Mutating a nanobody against a DUF2511 domain-containing protein

The target is a DUF2511 domain-containing protein from Gammaproteobacteria.

Target sequence: MKKWAWLLLACGISQSVLAAPPVTVSRHEMGKDVWAFSREEVMLSCGKEGALFAINPGTLAQYPLNEIGTQQMNNKQVNASPIAVIVDKRRSQHDVQRFMDLLIARAQTLCE

Starting nanobody (VHH), numbered sequentially along the chain: QVQLVESGGGLAQAGGSLRLSCAASGRTFNIAIMAWFRQPPGKEREFVAAGNVFSDTTYYADSVKGRFTISRDNAKNTVYLQMNSLKPEDTAVYYCAAKVWYYSADSSNNVYWGQGTQVTVSS

Co-folded model of the target and the binder:
Amino acid sequence: MKKWAWLLLACGISQSVLAAPPVTVSRHEMGKDVWAFSREEVMLSCGKEGALFAINPGTLAQYPLNEIGTQQMNNKQVNASPIAVIVDKRRSQHDVQRFMDLLIARAQTLCE
Amino acid sequence: QVQLVESGGGLAQAGGSLRLSCAASGRTFNIAIMAWFRQPPGKEREFVAAGNVFSDTTYYADSVKGRFTISRDNAKNTVYLQMNSLKPEDTAVYYCAAKVWYYSADSSNNVYWGQGTQVTVSS
């Protein structure tokens, strides 16, 4: 006699539907040599479709960190301004890119 | 949705004080920042103060530092602006704002605004 085993595959709830809460990152936390924004801190968020933003808590302005967020800004799907507005102009392009890569990696963890 | 209702505005003398309140209702657990903005007569809306809901960090415009204090009562979902040493240039409509962190379908702007409350400071 063959025994039928019911395998109930529980569908896990994808965390990509409910992004993690925004986090604060700062010049103090990341270090003065790494930090390339003109402001002392920002909050990071993951939005619709994996769009990443930095948020200035002092103005509520947001700035896209990735291409998805930039396209949403350009298409007026979100109210945002280009990231260059908050980049410290005294920083080299290499330093800015290194900082942005670290920031994007940190923000990406919010999309889980 | 988040709904914001300001109160506590009115007429004050220069050097006087007022305390503004902003009660939030609806999906308030999504709020990351509570803030105050103001629009002086004939000018654009400008930042006054903000508080980060996830930390004790507060932010102030230079023109109000040392005179205004933002505070929050999490149990009431209410943010306050204590305005001391008022000046005629503080005359404005004061707006409460909330920045939400959770995306929602079709949201193009994650900031909600109250209706505003008038503050008038006579010289």

Everything said here about binding, structures and outcomes alike, comes from computational prediction rather than measurement.

The first step is Y59D+S107N, in the binder's CDR2 and CDR3. It is predicted to underperform the reference, meaning the best design so far, which for now is the starting nanobody. An aromatic ring gives way to a short acid, and a serine to an amide. Neither design can be placed reliably on the target, so there are no contacts to explain the result.

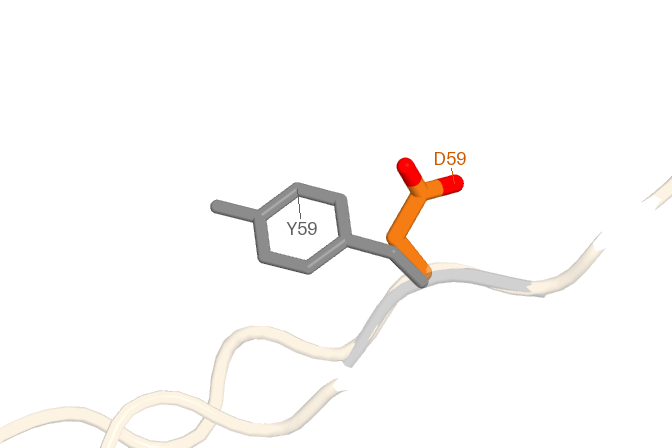
Y59D, with the old binder laid onto the new pose and no target residue near enough to draw; close-ups show the old side chain in gray, the new one in orange and target residues in blue. These views use one predicted model apiece and draw its polar contacts as dashes; the description keeps to bonds found in a majority of the models.

Next is Y59R alone, again on the starting sequence, and its expected effect on affinity is detrimental. The binding mode remains uncertain with a long, positively charged side chain in place of the ring, so the cause is unclear. The binder keeps Y59.

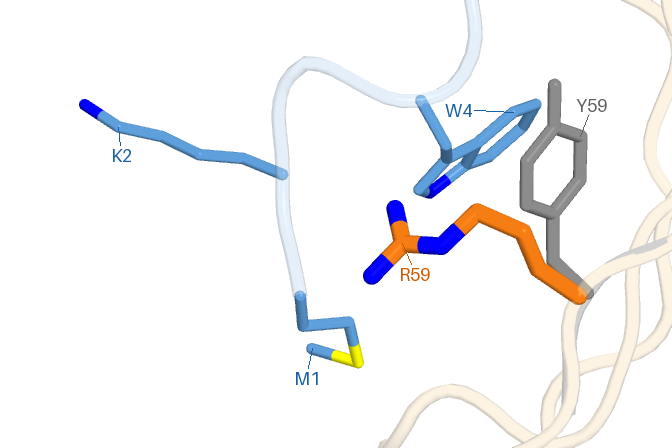
Y59R, with the old binder laid onto the new pose, beside target residues M1, K2 and W4.

With K99Y in CDR3, the binder is predicted to bind more strongly than the reference. Where the lysine version had no dependable placement, this one has a defined pose, with Y99 lying against target I55 and Q62 and hydrogen bonding to Q62. Tyrosine plausibly suits the spot because it offers both a ring for the hydrophobic isoleucine and a hydroxyl for a polar partner. K99Y is carried forward in the new reference.

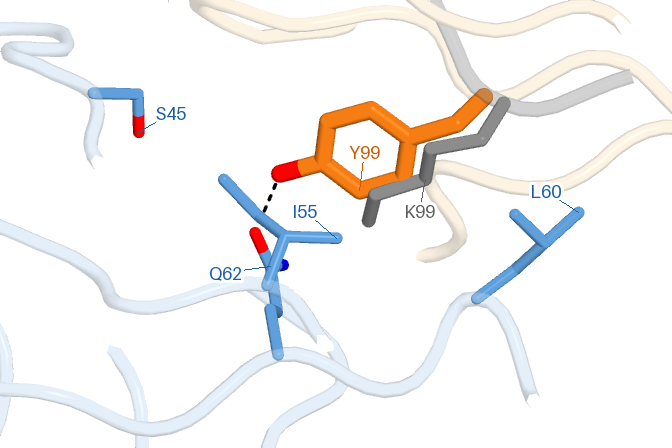
K99Y among target residues S45, I55, L60 and Q62.

The set T57S+Y103M+N110D underperforms that reference in the prediction. Binder position 57 makes no consistent contact with either side chain, while M103 gains one with target L18 that the tyrosine lacked. However, D110 loses the hydrogen bond that N110 made to target Q62. Binder Y99 also stops packing against Q62, and binder S108 loses both its contact with target V78 and its backbone hydrogen bond to target N79. Aspartate lacks asparagine's side-chain hydrogen bond donor, which makes N110D a reasonable suspect, though this step does not isolate it. The set is dropped.

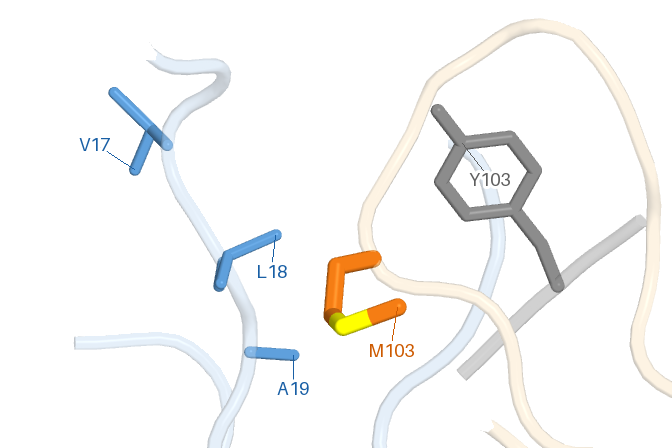
Y103M, with the old binder laid onto the new pose, near target residues V17, L18 and A19.

For Y99L+Y103N+S108K, the modelled effect on affinity is strongly detrimental. The binder no longer settles into a reliable pose. Leucine is hydrophobic but cannot reproduce the hydrogen bond from Y99 to target Q62, and lysine puts a long, charged chain where the small S108 lay close to target V78 and N79. Binder Y103 had no regular partner to lose. Any of the three could contribute, and none is kept.

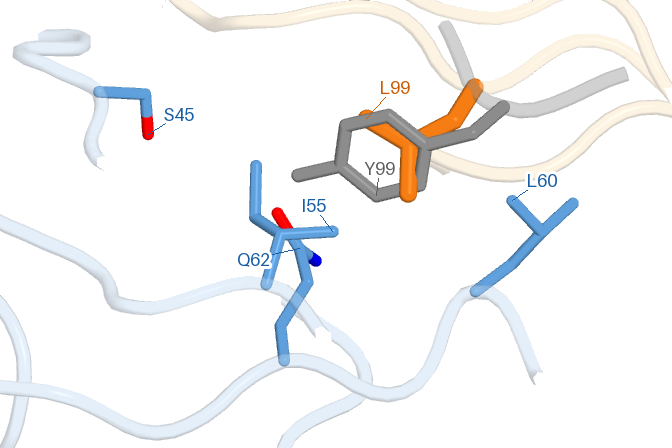
Y99L with target residues S45, I55, L60 and Q62.

The binder carrying N52E+A105S+S107D is predicted to bind much more strongly than the reference. In CDR2, N52 rested against target M43; E52 retains that contact and adds a hydrogen bond to target T24, whose hydroxyl is a natural partner for a carboxylate. In CDR3, S105 just grazes target K48, where alanine had no lasting contact, and D107 gives up the serine's faint touch on target Q77. Binder F54 also comes away from target P22. The new hydrogen bond is the most visible explanation, but the credit belongs to the set, and all three join K99Y in the reference.

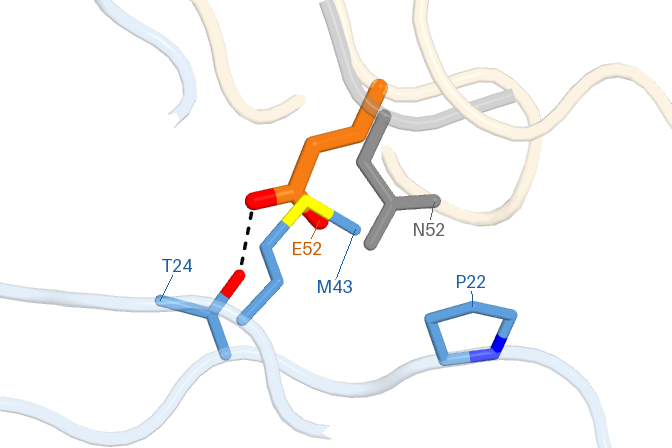
N52E beside target residues P22, T24 and M43.

Y99G, tried alone, is computed to fall far short of the reference. Removing the side chain takes away the packing against target I55 and Q62 along with the hydrogen bond to Q62, and the whole pose becomes uncertain. Glycine may also loosen the base of CDR3. Together with K99Y, this single mutation suggests that the tyrosine anchors the interface, and it stays.

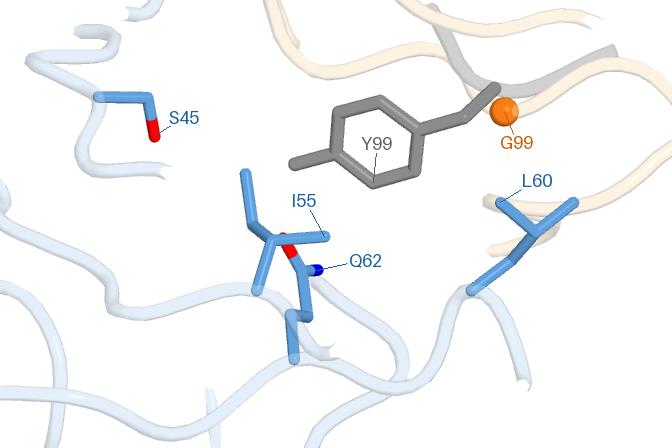
Y99G with target residues S45, I55, L60 and Q62 around it.

The expected effect of F54W+Y59R+S104R on affinity is severely detrimental. In the reference, binder F54 sits against target P21, binder Y59 hydrogen bonds to target T24 while covering target E41 and P57, and binder S104 brushes target K48. The variant has no trustworthy pose. Arginine might look attractive next to the acidic E41, but it sacrifices the ring's flat packing surface. R104 could also be repelled by K48, and W54 could be too bulky. These possibilities cannot be separated, and the reference stands.

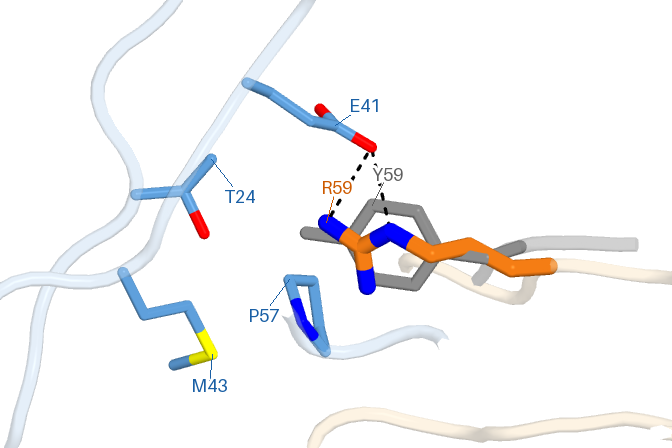
Y59R alongside target residues T24, E41, M43 and P57.

With Y99H+S105Y, the binder is predicted to bind far more weakly than the reference. H99 still contacts target I55 and Q62 and adds L60, but its hydrogen bond goes to the L60 backbone instead of Q62. Y105 only skims target K48, as the serine did. Losing the Q62 bond may matter, although the contacts do not readily explain so large a drop. Both mutations are discarded.

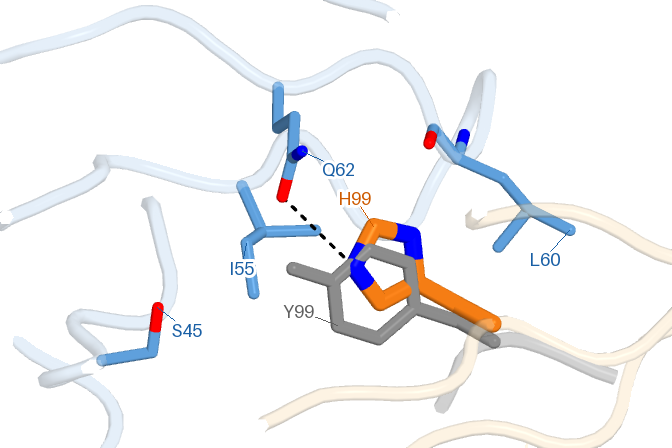
Y99H amid target residues S45, I55, L60 and Q62.

The pair S105E+S108A roughly matches the reference in the prediction. E105 turns a glancing contact with target K48 into real packing, a sensible pairing of opposite charges. Meanwhile, binder S108 packed against target Q77, whereas A108 makes only light contact along target K76, Q77, V78 and N79. A gain and a loss may cancel, or neither may matter much. The reference is unchanged.

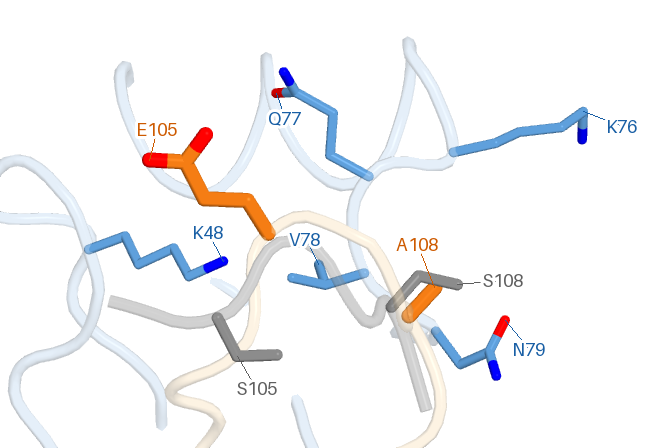
S108A and S105E with target residues K48, K76, Q77, V78 and N79.

For E52D+Y59W, the modelled effect on affinity is beneficial. The shorter D52 preserves the hydrogen bond to target T24 and the contact with target M43. W59 exchanges the tyrosine's hydrogen bond to T24 for one to target E41, still packs against target E41 and P57, and now reaches M43 too. Indole seems well suited here, with an NH to donate to the carboxylate and a broad face for methionine and proline, though neither mutation is tested alone. Elsewhere, binder F54 regains target P22 and binder S108 leaves target Q77. Both mutations enter the reference.

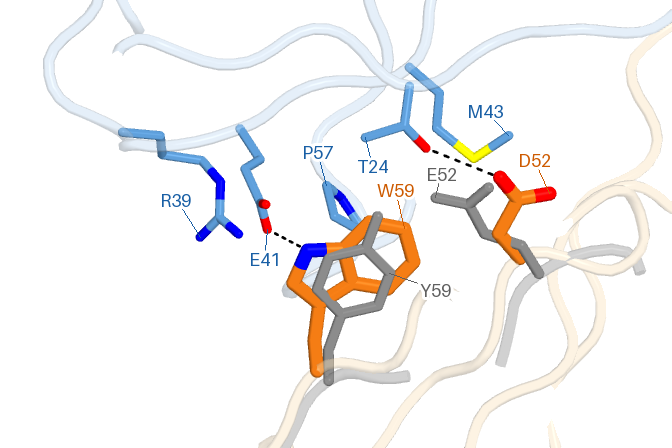
Y59W and E52D with target residues T24, R39, E41, M43 and P57.

F29W+A97P+N110V gives a binder expected to bind more weakly than this reference. Binder position 29 stays out of steady contact, and P97 presses more fully against target L60 than alanine did. V110, however, loses both the hydrogen bond and the packing that N110 had with target Q62. Binder N109 picks up target F53 and a backbone hydrogen bond to Q62, while binder A35, F54 and W101 lose target L60, P22 and S45, respectively. The new contacts apparently fail to compensate, and the set is dropped.

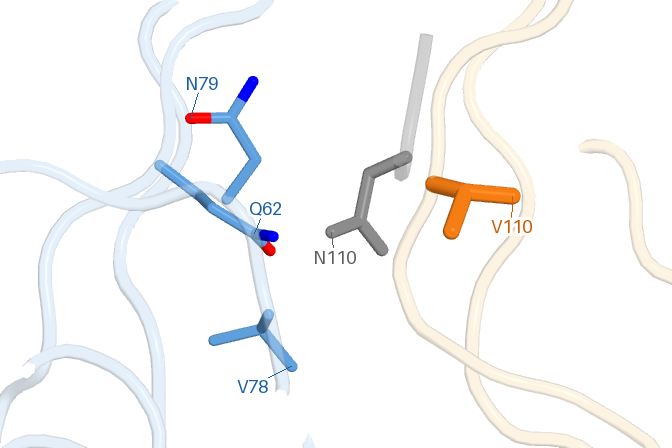
N110V near target residues Q62, V78 and N79.

The pair I33A+S105N is computed to underperform the reference by a wide margin. I33, in CDR1, spans a hydrophobic patch made of target M43, P57 and L60, whereas binder S105 hardly reaches target K48. After the mutations, the binder cannot be placed with confidence. The likelier cause is that alanine is too small to cover the patch, although a contribution from S105N cannot be excluded. Neither is kept.

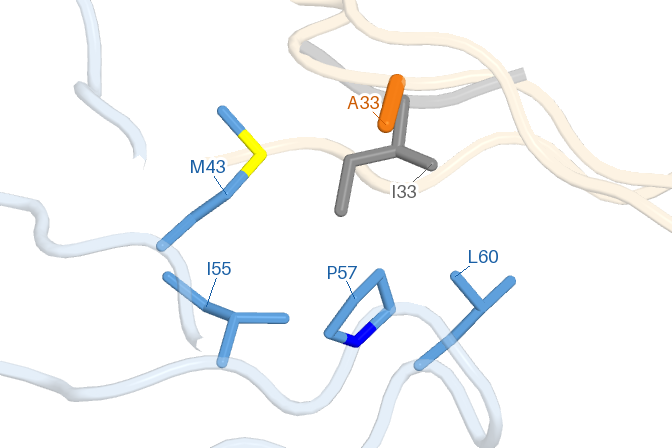
I33A, with the variant laid onto the earlier design's pose, among target residues M43, I55, P57 and L60.

The predicted effect of D52N+N110V on affinity is detrimental. The neutral N52 loses the aspartate's hydrogen bond and only brushes target T24 and M43, and V110 again fails to engage target Q62. Binder Y103 gains packing with target L18 and a backbone hydrogen bond with target A19, and binder N109 meets target F53. Against that, binder A35, F54 and Y99 lose their packing with target L60, P22 and Q62, respectively. With two polar contacts removed at once, the blame cannot be divided, and the reference stays.

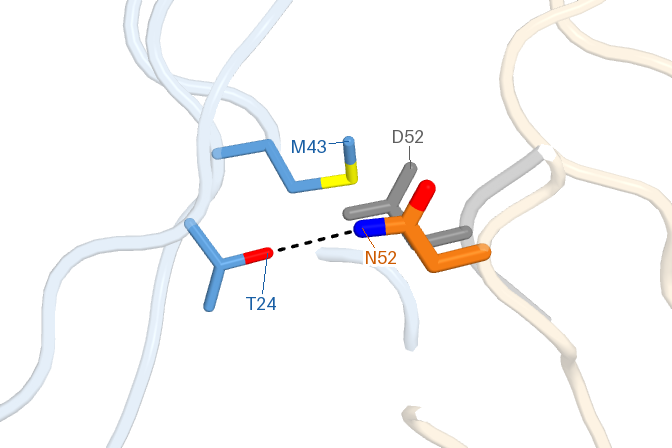
D52N next to target residues T24 and M43.

With N110V alone, the binder is expected to bind more weakly than the reference. Valine has no amide to pair with target Q62 and finds no stable contact of its own. Binder Y103 gains target L18, and binder N109 contacts target F53 and hydrogen bonds to target S45, but binder I33, F54 and W101 lose target P57, P22 and S45, respectively. The asparagine probably helps hold CDR3 in position, and it is retained. Since N110V is enough to cause a decline, the two earlier steps containing it do not show that F29W, A97P or D52N is harmful in itself.

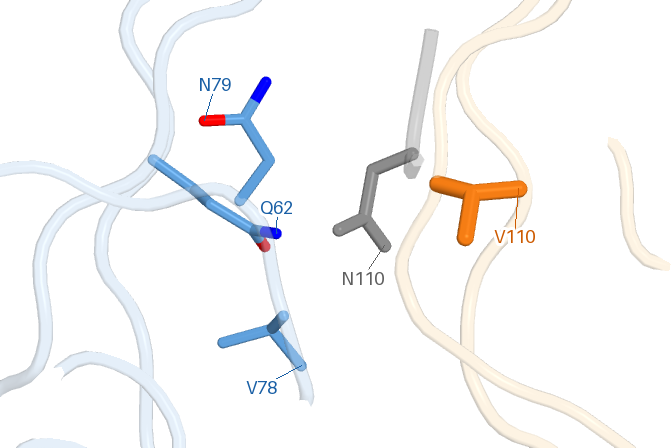
N110V with target residues Q62, V78 and N79.

The pair A98R+V111L falls far below the reference in the prediction. Both binder positions lie near target L60, which A98 touches lightly and V111 packs against, and the variant has no reliable pose. A large, charged arginine may disturb the base of CDR3, and leucine may crowd a contact that valine already fills, but the two are not separated. Neither is carried forward.

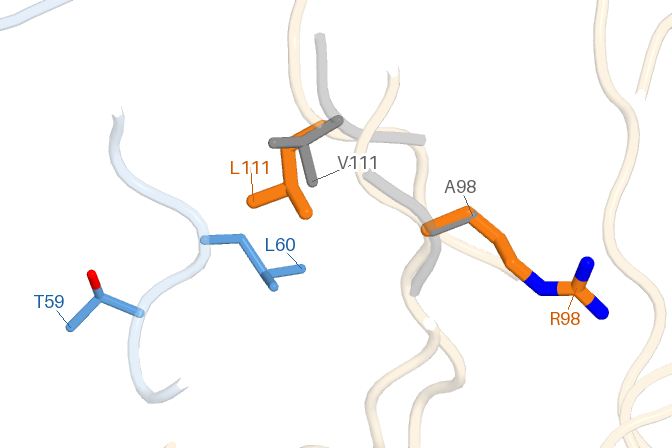
V111L and A98R, with the variant laid onto the earlier design's pose, beside target residues T59 and L60.

The best design overall is therefore the reference reached with E52D+Y59W. Relative to the start it carries N52D+Y59W+K99Y+A105S+S107D, and it is predicted to bind far better, with a confidently modelled interface.

Final sequence: QVQLVESGGGLAQAGGSLRLSCAASGRTFNIAIMAWFRQPPGKEREFVAAGDVFSDTTWYADSVKGRFTISRDNAKNTVYLQMNSLKPEDTAVYYCAAYVWYYSSDDSNNVYWGQGTQVTVSS

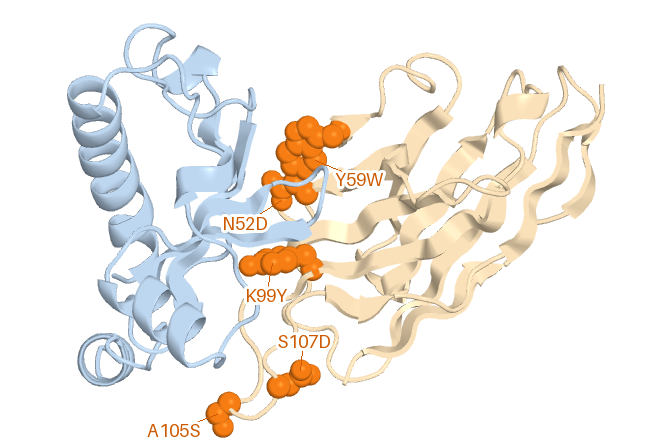
The whole final complex, with the target in pale blue, the binder in pale orange and the side chains that differ from the start as orange spheres.

For this target, the predictions most clearly favor a binder that engages target Q62 through a tyrosine at 99, which also covers target I55, and an asparagine at 110. Single mutations support both choices. In CDR2 they favor an acid at 52 to accept a hydrogen bond from target T24, and an aromatic hydrogen bond donor at 59 over target E41, M43 and P57. Aspartate with tryptophan is the best pairing tried, though that evidence comes from combined mutations.

Around these, the models favor close hydrophobic cover. Binder I33, A35, V111 and framework F37 surround target L60, and framework F47 lies against target G58. Binder F54 and W101 cover target P21 and P22, with binder A32 also on P22. Further along CDR3, Y102 meets target K48, Y103 and S108 meet target V78, and S108 pairs its backbone with target N79. Binder positions 105 and 107 show no clear preference of their own.

The predictions argue against replacing binder Y99 or N110 or putting a charge at 59. More tentatively, since these mutations came with others, they also disfavor shrinking binder I33, placing lysine at 108, and adding bulk or charge at 98 and 111 beside target L60.